The starting design is a 79-residue minibinder that lays its first helix across the strands of its target, glycine cleavage system protein R from Microbacterium, possibly represented here by one domain.

Target sequence: MTTLVLTVVGVDRAGIVSAVAEVISAHGGNWENSELAELAGTFAGVIQVDVGPSRADELRDALSVLEGLASIVVVTPGRSLQPRSELAVRVMGNDRVGIVREVTSALGERGVNVVRMTTQTQDAAMSGGRLFQAEIVAAVPADTPATEIVAALESIAADIQVEATVLQRE

Starting design: DDDDDYFSKAVLFAHVVLAAAAQFKEEFGKPFDFNDKDNDDDFEIFLSLFKKYYYYYFGDDDDELYEFFLEQLKSLYNQ

In silico complex, binder last:
Amino acid sequence: MTTLVLTVVGVDRAGIVSAVAEVISAHGGNWENSELAELAGTFAGVIQVDVGPSRADELRDALSVLEGLASIVVVTPGRSLQPRSELAVRVMGNDRVGIVREVTSALGERGVNVVRMTTQTQDAAMSGGRLFQAEIVAAVPADTPATEIVAALESIAADIQVEATVLQRE
Amino acid sequence: DDDDDYFSKAVLFAHVVLAAAAQFKEEFGKPFDFNDKDNDDDFEIFLSLFKKYYYYYFGDDDDELYEFFLEQLKSLYNQ
């Protein structure tokens, strides 16, 4: 199987999703996964599609004429065979420029994929200044314990606190 | 390895787009429309907001991830 990763942005979520689903079905693809969000009238996200190698080019060509696809990337199929667990991670700490890079780099060094991320910043009434919070759904290699991920993230800085929960759905 | 990074990069790109889009709507009362090719001024404003949020999230704006994100954004506008 060949995997396509589609990056999508637009303002008509129903229309974009319907058009993509129709093209995938017509060209023998399977919509395997997606993380789609909408904020302030803008829709953005990622769609993962699997397709037989002999039809991958025809599917990619058919998708490329749709509006709202920022990229269509073919990925190496070997990763899709590895068992993974999903981990819900909450990261809290003092807000600072580059904090998302620090978090995502620590995850990436361990082969962890970010499936979904939301962030927020709020005033810290007790300590002054601003607090950063990220809620991340991560796909973690099955042989990597959650305690290792927590330790890696907490090592970013002394003020970083991490909570992790293994997700049991699916 | 490197192929797994595309999904994560795309999720991060979407996150930055949504942050910029939310601020654009807050300032101008409507979502930014990538299909409105006659409004280069609005695109320049959106691009400025996108760069602001990228810098805030990632701290450095002269690397390969920044270039990847800008190419994604410009591709969308030029469709």
């Amino acid at each position: 199987m060949t995997t396509l990763v589609l990056t999508v942005v637009g303002v008509d979520r129903a229309g974009i999703v319907s058009a993509v689903a129709e093209v995938i079905s017509a060209h023998g693809g399977n919509w395997e996964n997606s993380e789609l969000a909408e904020l302030a009238g803008t829709f953005a996200g990622v769609i993962q599609v699997d397709v037989g190698p002999s039809r991958a080019d025809e599917l990619r060509d058919a998708l490329s004429v749709l509006e709202g696809l920022a990229s269509i990337v073919v990925v190496t199929p070997g990763r899709s065979l590895q068992p993974r667990s999903e981990l819900a991670v909450r990261v809290m700490g003092n807000d600072r420029v580059g904090i998302v890079r620090e978090v995502t780099s620590a995850l990436g060094e361990r082969g962890v994929n970010v499936v979904r991320m939301t962030t927020q910043t709020q005033d810290a009434a007790m300590s002054g200044g601003r607090l950063f919070q990220a809620e991340i759904v991560a796909a973690v290699p099955a042989d990597t314990p959650a305690t290792e991920i927590v330790a890696a993230l907490e090592s970013i800085a002394a003020d970083i606190q991490v909570e992790a929960t293994v997700l049991q759905r699916e | 390895d490197d192929d797994d990074d595309y999904f994560s990069k795309a999720v991060l790109f979407a996150h930055v787009v949504l942050a910029a889009a939310a601020q654009f709507k807050e300032e101008f009362g409507k979502p930014f429309d990538f299909n409105d090719k006659d409004n280069d001024d609005d695109f320049e404003i959106f691009l400025s907001l996108f760069k602001k949020y990228y810098y805030y999230y990632f701290g450095d704006d002269d690397d390969e991830l920044y270039e990847f994100f800008l190419e994604q954004l410009k591709s969308l506008y030029n469709q």

The first helix covers target V5, V46, V115 and M117. The second meets target V100 and R101, and the third lies near target A70. All structures and binding outcomes here come from computation, and none from experiment. Each candidate is made from, and compared with, the parent sequence, the best design so far.

What happens with F to W at position 7 and H to R at position 15?

Prediction: The pair is expected to enhance affinity and is carried forward. Binder W7 keeps phenylalanine's contacts, reaches target S34, E35, I47 and Q48, and hydrogen-bonds to the V115 backbone. Binder R15 trades a hydrogen bond to target T119 for one to the M117 backbone. Either mutation could be responsible.

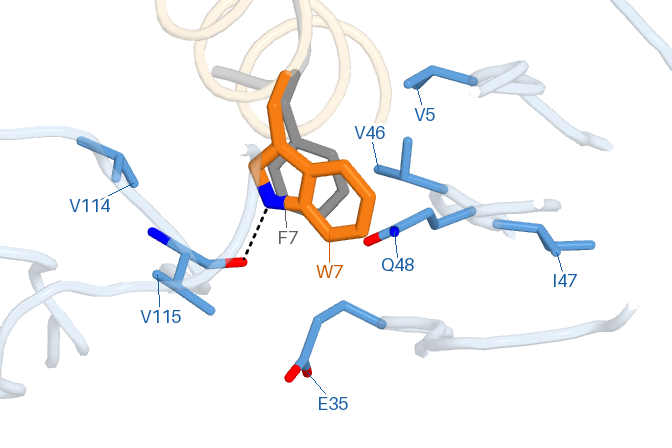
F to W at position 7, with the old side chain gray, the new one orange, and target residues including V46, Q48 and V115 blue. In every panel, a dashed line is a polar contact in that particular model; the text follows the consensus of the predictions, so the two can differ.

What does N to L at position 35 do?

Prediction: Affinity is expected to stay about level. This loop residue gives up a hydrogen bond to target E67 and settles against G68, L69 and A70, apparently an even trade. The parent sequence stays.

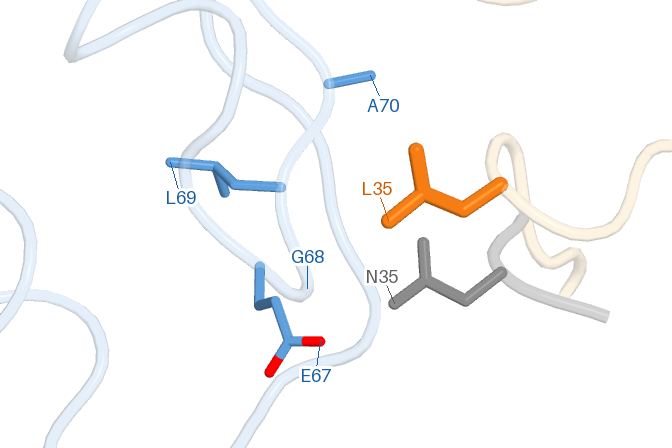
N to L at position 35, beside target E67 to A70.

How about Y to S at position 6, A to L at position 10 and L to F at position 76?

Prediction: These mutations are expected to reduce affinity sharply. Serine loses tyrosine's hydrogen bonds to target T7 and S71, binder L10 exchanges target T7 for V5, and binder F76 keeps only target A70, losing V9, G68 and L69.

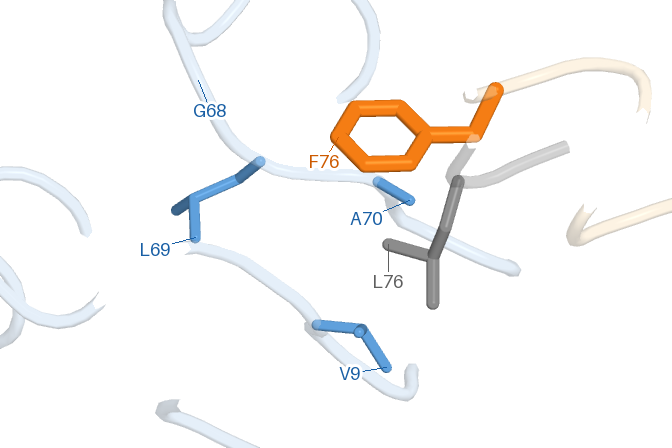
L to F at position 76, near target V9, G68, L69 and A70.

What follows from L to V at position 18, Y to F at position 57 and F to W at position 58?

Prediction: Greatly reduced affinity is expected. The shorter valine no longer reaches target T42, F43 or A44. Binder F57, lacking a hydroxyl, loses the hydrogen bond to target T119, and binder W58 leaves target V100.

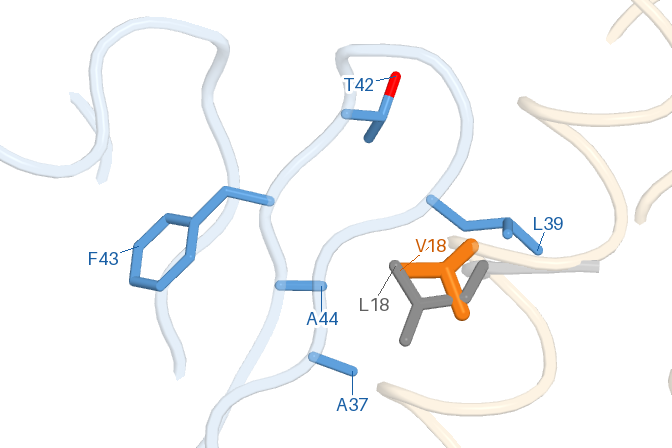
L to V at position 18, near target A37, L39, T42 and A44.

And Y to G at position 57, alone?

Prediction: This is expected to reduce affinity severely. Tyrosine hydrogen-bonds to target T119 and, backbone to backbone, to V100 and R101, whereas glycine holds no lasting contact. The ring, resting on target V100, probably helps position the binder's backbone.

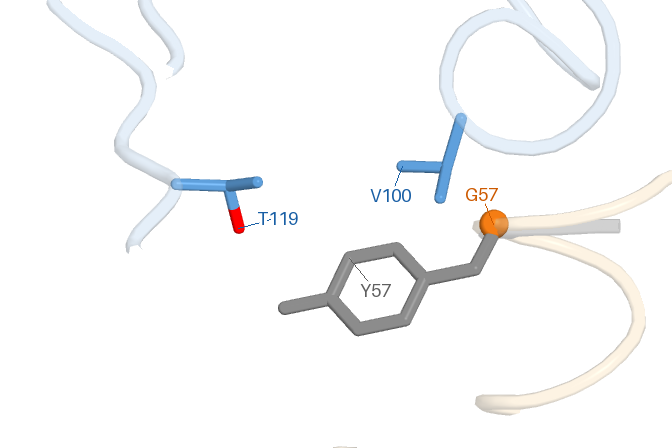
Y to G at position 57, with target V100 and T119.

Does P to V at position 31 make a difference?

Prediction: Little change in affinity is expected, so the parent sequence stands. Valine keeps proline's contact with target V11 and adds G41, suggesting that either small nonpolar residue fits.

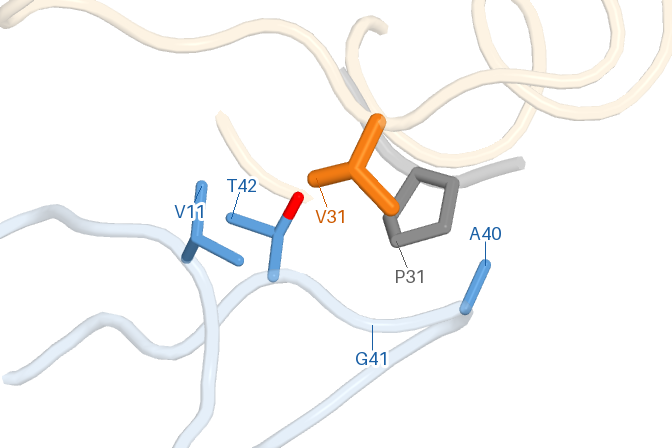
P to V at position 31, near target V11 and G41.

What comes of Y to M at position 6, P to Y at position 31 and L to M at position 76?

Prediction: Together they are expected to reduce affinity greatly. Binder M6 retains none of tyrosine's contacts, binder Y31 moves from target V11 to A40 and G41, and binder M76 holds target V9 but releases G68 to A70.

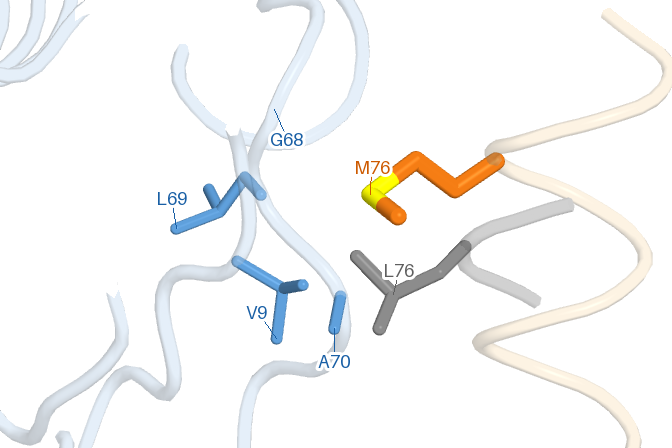
L to M at position 76, with target V9 and G68 to A70.

What about D to N at position 2, A to V at position 14 and Q to T at position 72?

Prediction: This candidate is expected to enhance affinity and becomes the parent sequence. Position 2, previously unengaged, hydrogen-bonds to the target V112 backbone, and binder V14 extends from target A44 to G45. Binder T72 loses hydrogen bonds to target S71. No mutation can be credited individually.

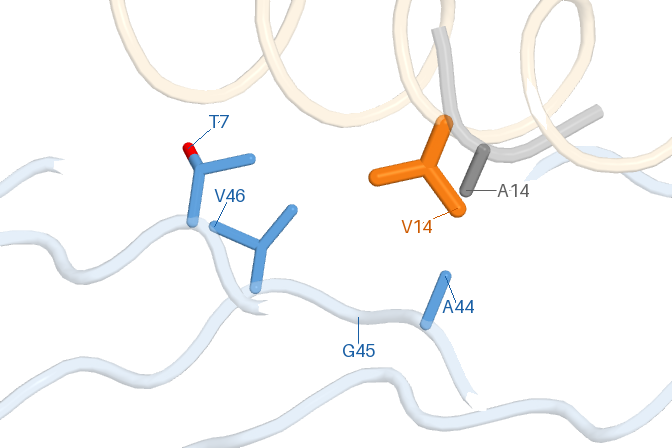
A to V at position 14, near target A44, G45 and V46.

How do R to Y at position 15, Y to M at position 55 and F to H at position 58 fare?

Prediction: They are expected to reduce affinity steeply. Binder Y15 turns from target M117 and T118 to E35. In the second helix, methionine loses target V97, and histidine only grazes R101, where phenylalanine covers both V100 and R101.

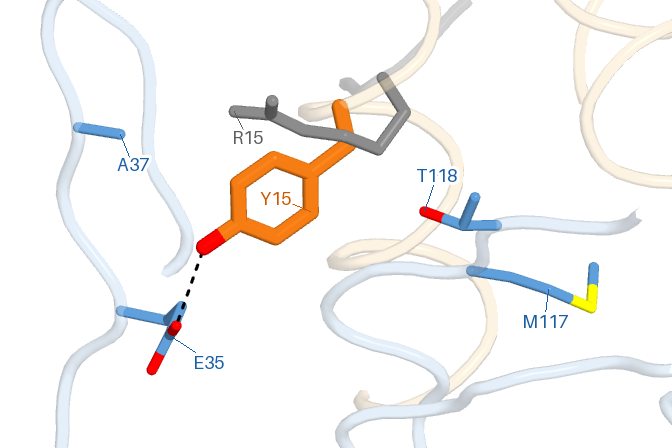
R to Y at position 15, with target E35, M117 and T118.

What does the reversion R to H at position 15 do?

Prediction: It is expected to leave affinity much the same, and arginine stays. Histidine regains its hydrogen bond to target T119, while binder Y57 loses its own and arginine's bond to target M117 goes. This hints that the first candidate owes more to its tryptophan.

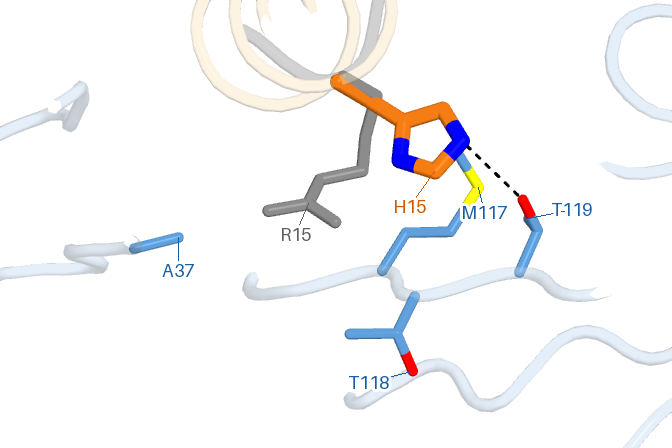
R to H at position 15, beside target M117, T118 and T119.

Where do G to Y at position 59 and L to M at position 76 lead?

Prediction: Reduced affinity is expected. Tyrosine rests on target V97, which glycine merely brushes, and methionine adds target T7 and V9. These gains do not explain the result, though binder Y54 loses its hydrogen bond to target R101.

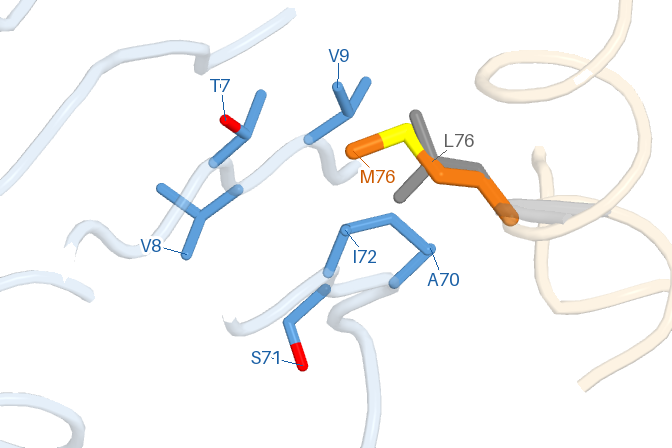
L to M at position 76, among target T7, V9, A70 and I72.

What is the effect of A to R at position 22 with D to A at position 63?

Prediction: The pair is expected to reduce affinity. Arginine keeps target L39 and adds A40, but alanine cannot form aspartate's salt bridge to target R101, which also loses its bond to binder Y54. Removing that charge partner is a plausible cause.

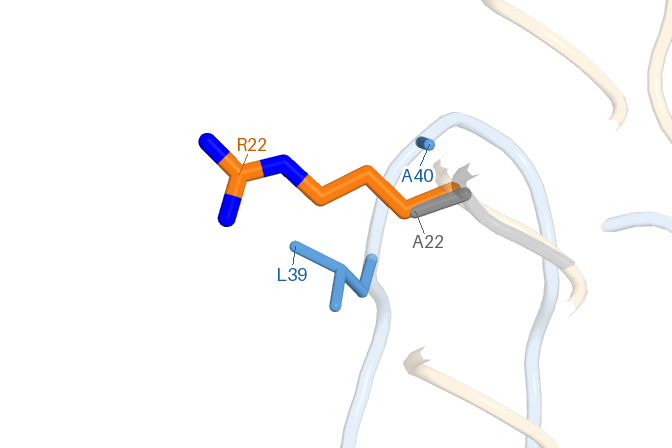
A to R at position 22, beside target L39 and A40.

How about F to Y at position 13, F to Y at position 34 and S to D at position 75?

Prediction: The set is expected to reduce affinity drastically. Binder Y13 adds target V9, and binder Y34 gains a hydrogen bond to target T42, but aspartate loses serine's contact with target I72. The first helix also sheds interactions with target V115 to M117, perhaps outweighing the gains.

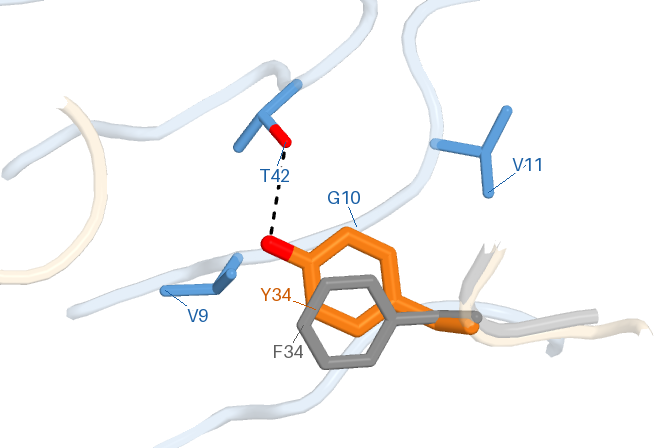
F to Y at position 34, near target V9, V11 and T42, with the old binder laid onto the new pose.

What does D to Y at position 3 do?

Prediction: This mutation is expected to enhance affinity and is kept. Aspartate has no stable partner in the parent sequence, while tyrosine lies against target T3, V5, Q48 and R79 and hydrogen-bonds to Q48 and R79. A ring with a polar tip seems suited to this mixed surface. Neighboring binder D4 also gains a salt bridge to target R84.

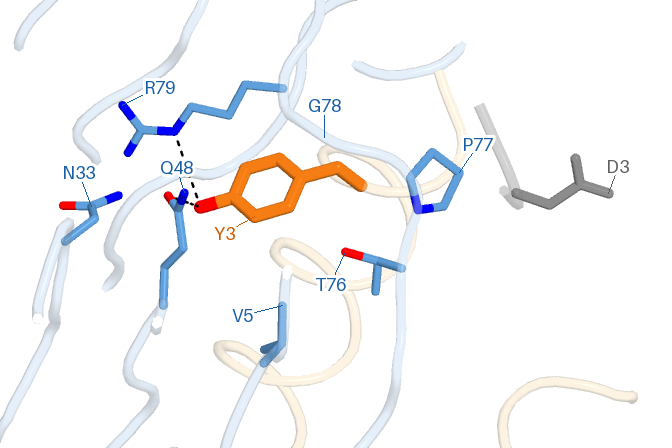
D to Y at position 3, near target V5, Q48 and R79, with the old binder laid onto the new pose.

What follows from D to E at position 1 and L to I at position 12?

Prediction: Affinity is expected to hold roughly steady, and neither mutation is kept. The previously free first residue skims target P77. Isoleucine touches target T104 and M117 more lightly than leucine does, apparently at little cost.

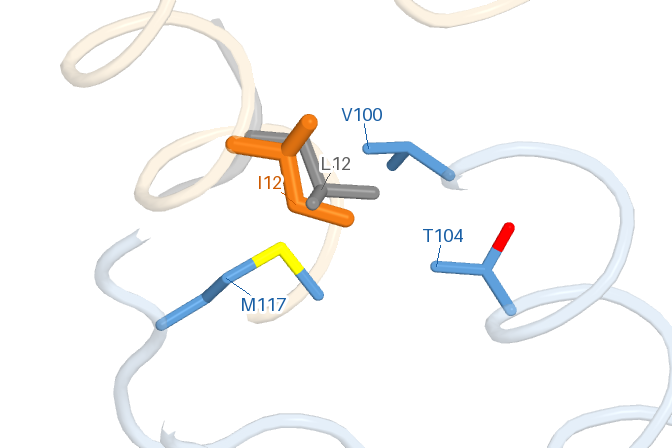
L to I at position 12, with target V100, T104 and M117.

What happens with Y to D at position 6, W to F at position 7 and N to L at position 35?

Prediction: The combination is expected to reduce affinity. Aspartate hydrogen-bonds to target T76 but loses V5 and V74, phenylalanine loses the bond to target V115, and leucine replaces a bond to target L69 with nonpolar contact.

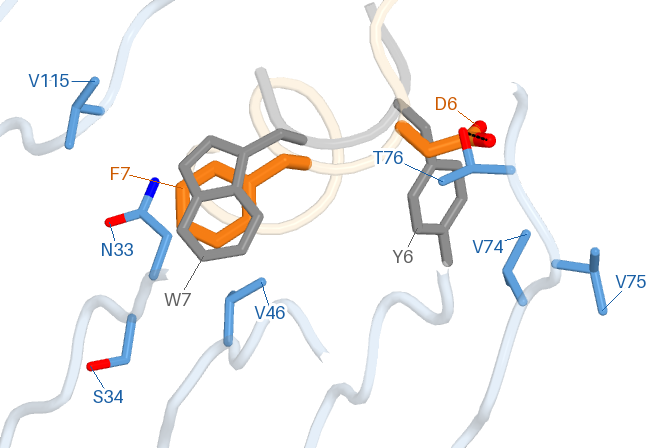
W to F at position 7 and Y to D at position 6, near target V46, V74, T76 and V115.

And W to F at position 7 by itself?

Prediction: It too is expected to reduce affinity. The smaller ring loses target V5, E35 and V115, and has no NH to donate to the V115 backbone. Tryptophan's size and hydrogen bond probably both contribute.

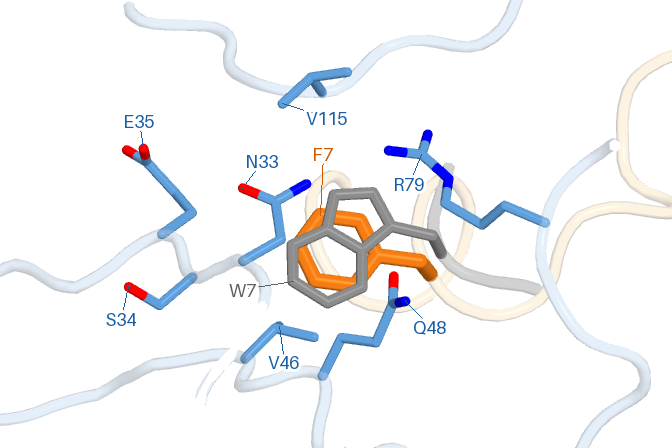
W to F at position 7, among target E35, V46, Q48 and V115.

What comes of Y to D at position 3, D to N at position 4 and L to K at position 12?

Prediction: These mutations are expected to reduce affinity greatly. The binder shifts and each mutated position disengages, giving up the patch around target Q48, the salt bridge to R84, and the contacts with T104 and M117.

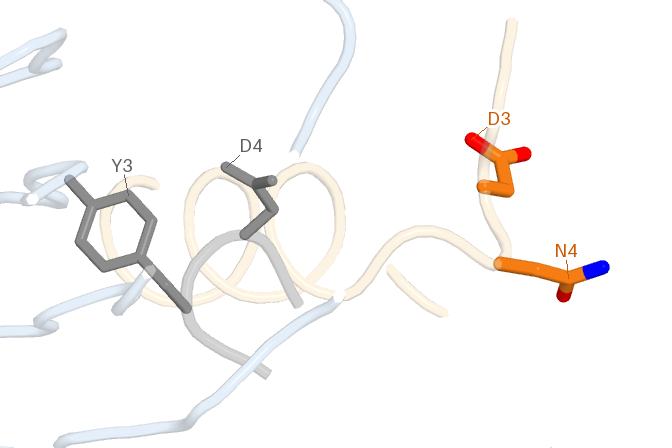
Y to D at position 3 and D to N at position 4, with the old binder laid onto the new pose and no target residue close enough to draw.

The best design overall is the candidate that introduces D to Y at position 3. It also carries N2, W7, V14, R15 and T72. Its interface is confidently predicted, and its mutations together are expected to enhance affinity greatly over the start.

Final design: DNYDDYWSKAVLFVRVVLAAAAQFKEEFGKPFDFNDKDNDDDFEIFLSLFKKYYYYYFGDDDDELYEFFLETLKSLYNQ

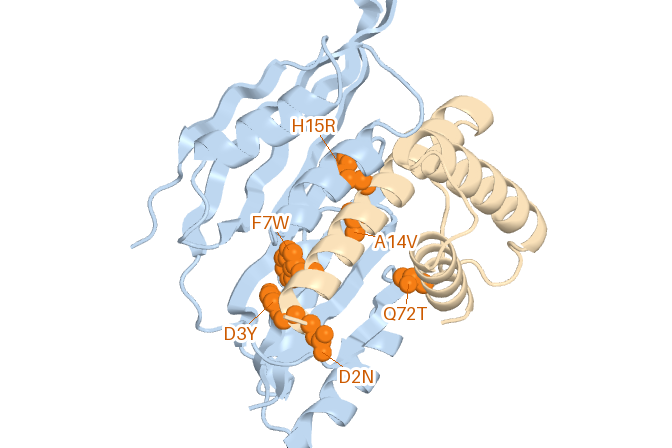
The final complex, with the target pale blue, the binder pale orange and side chains that differ from the start as orange spheres.

The predictions favor large, hydrogen-bonding aromatics early in the first helix: tyrosine at position 3 for target Q48 and R79, and tryptophan at position 7 for target V46 and V115. Binder D4 pairs with target R84, while nonpolar binder L12, V14 and L18 follow the target's surface, and position 15 accepts arginine or histidine. Around target V100 and R101, they favor binder Y57 and, judging only from combined mutations, aromatic neighbors and an acidic residue at position 63.

They argue most directly against glycine at position 57 and phenylalanine at position 7. Candidates that replace binder Y6 or L76, shorten L18 or put a charge at position 12 are also expected to reduce affinity, though none isolates the cause. Extra contacts from the binder's loops bring no predicted benefit in these candidates.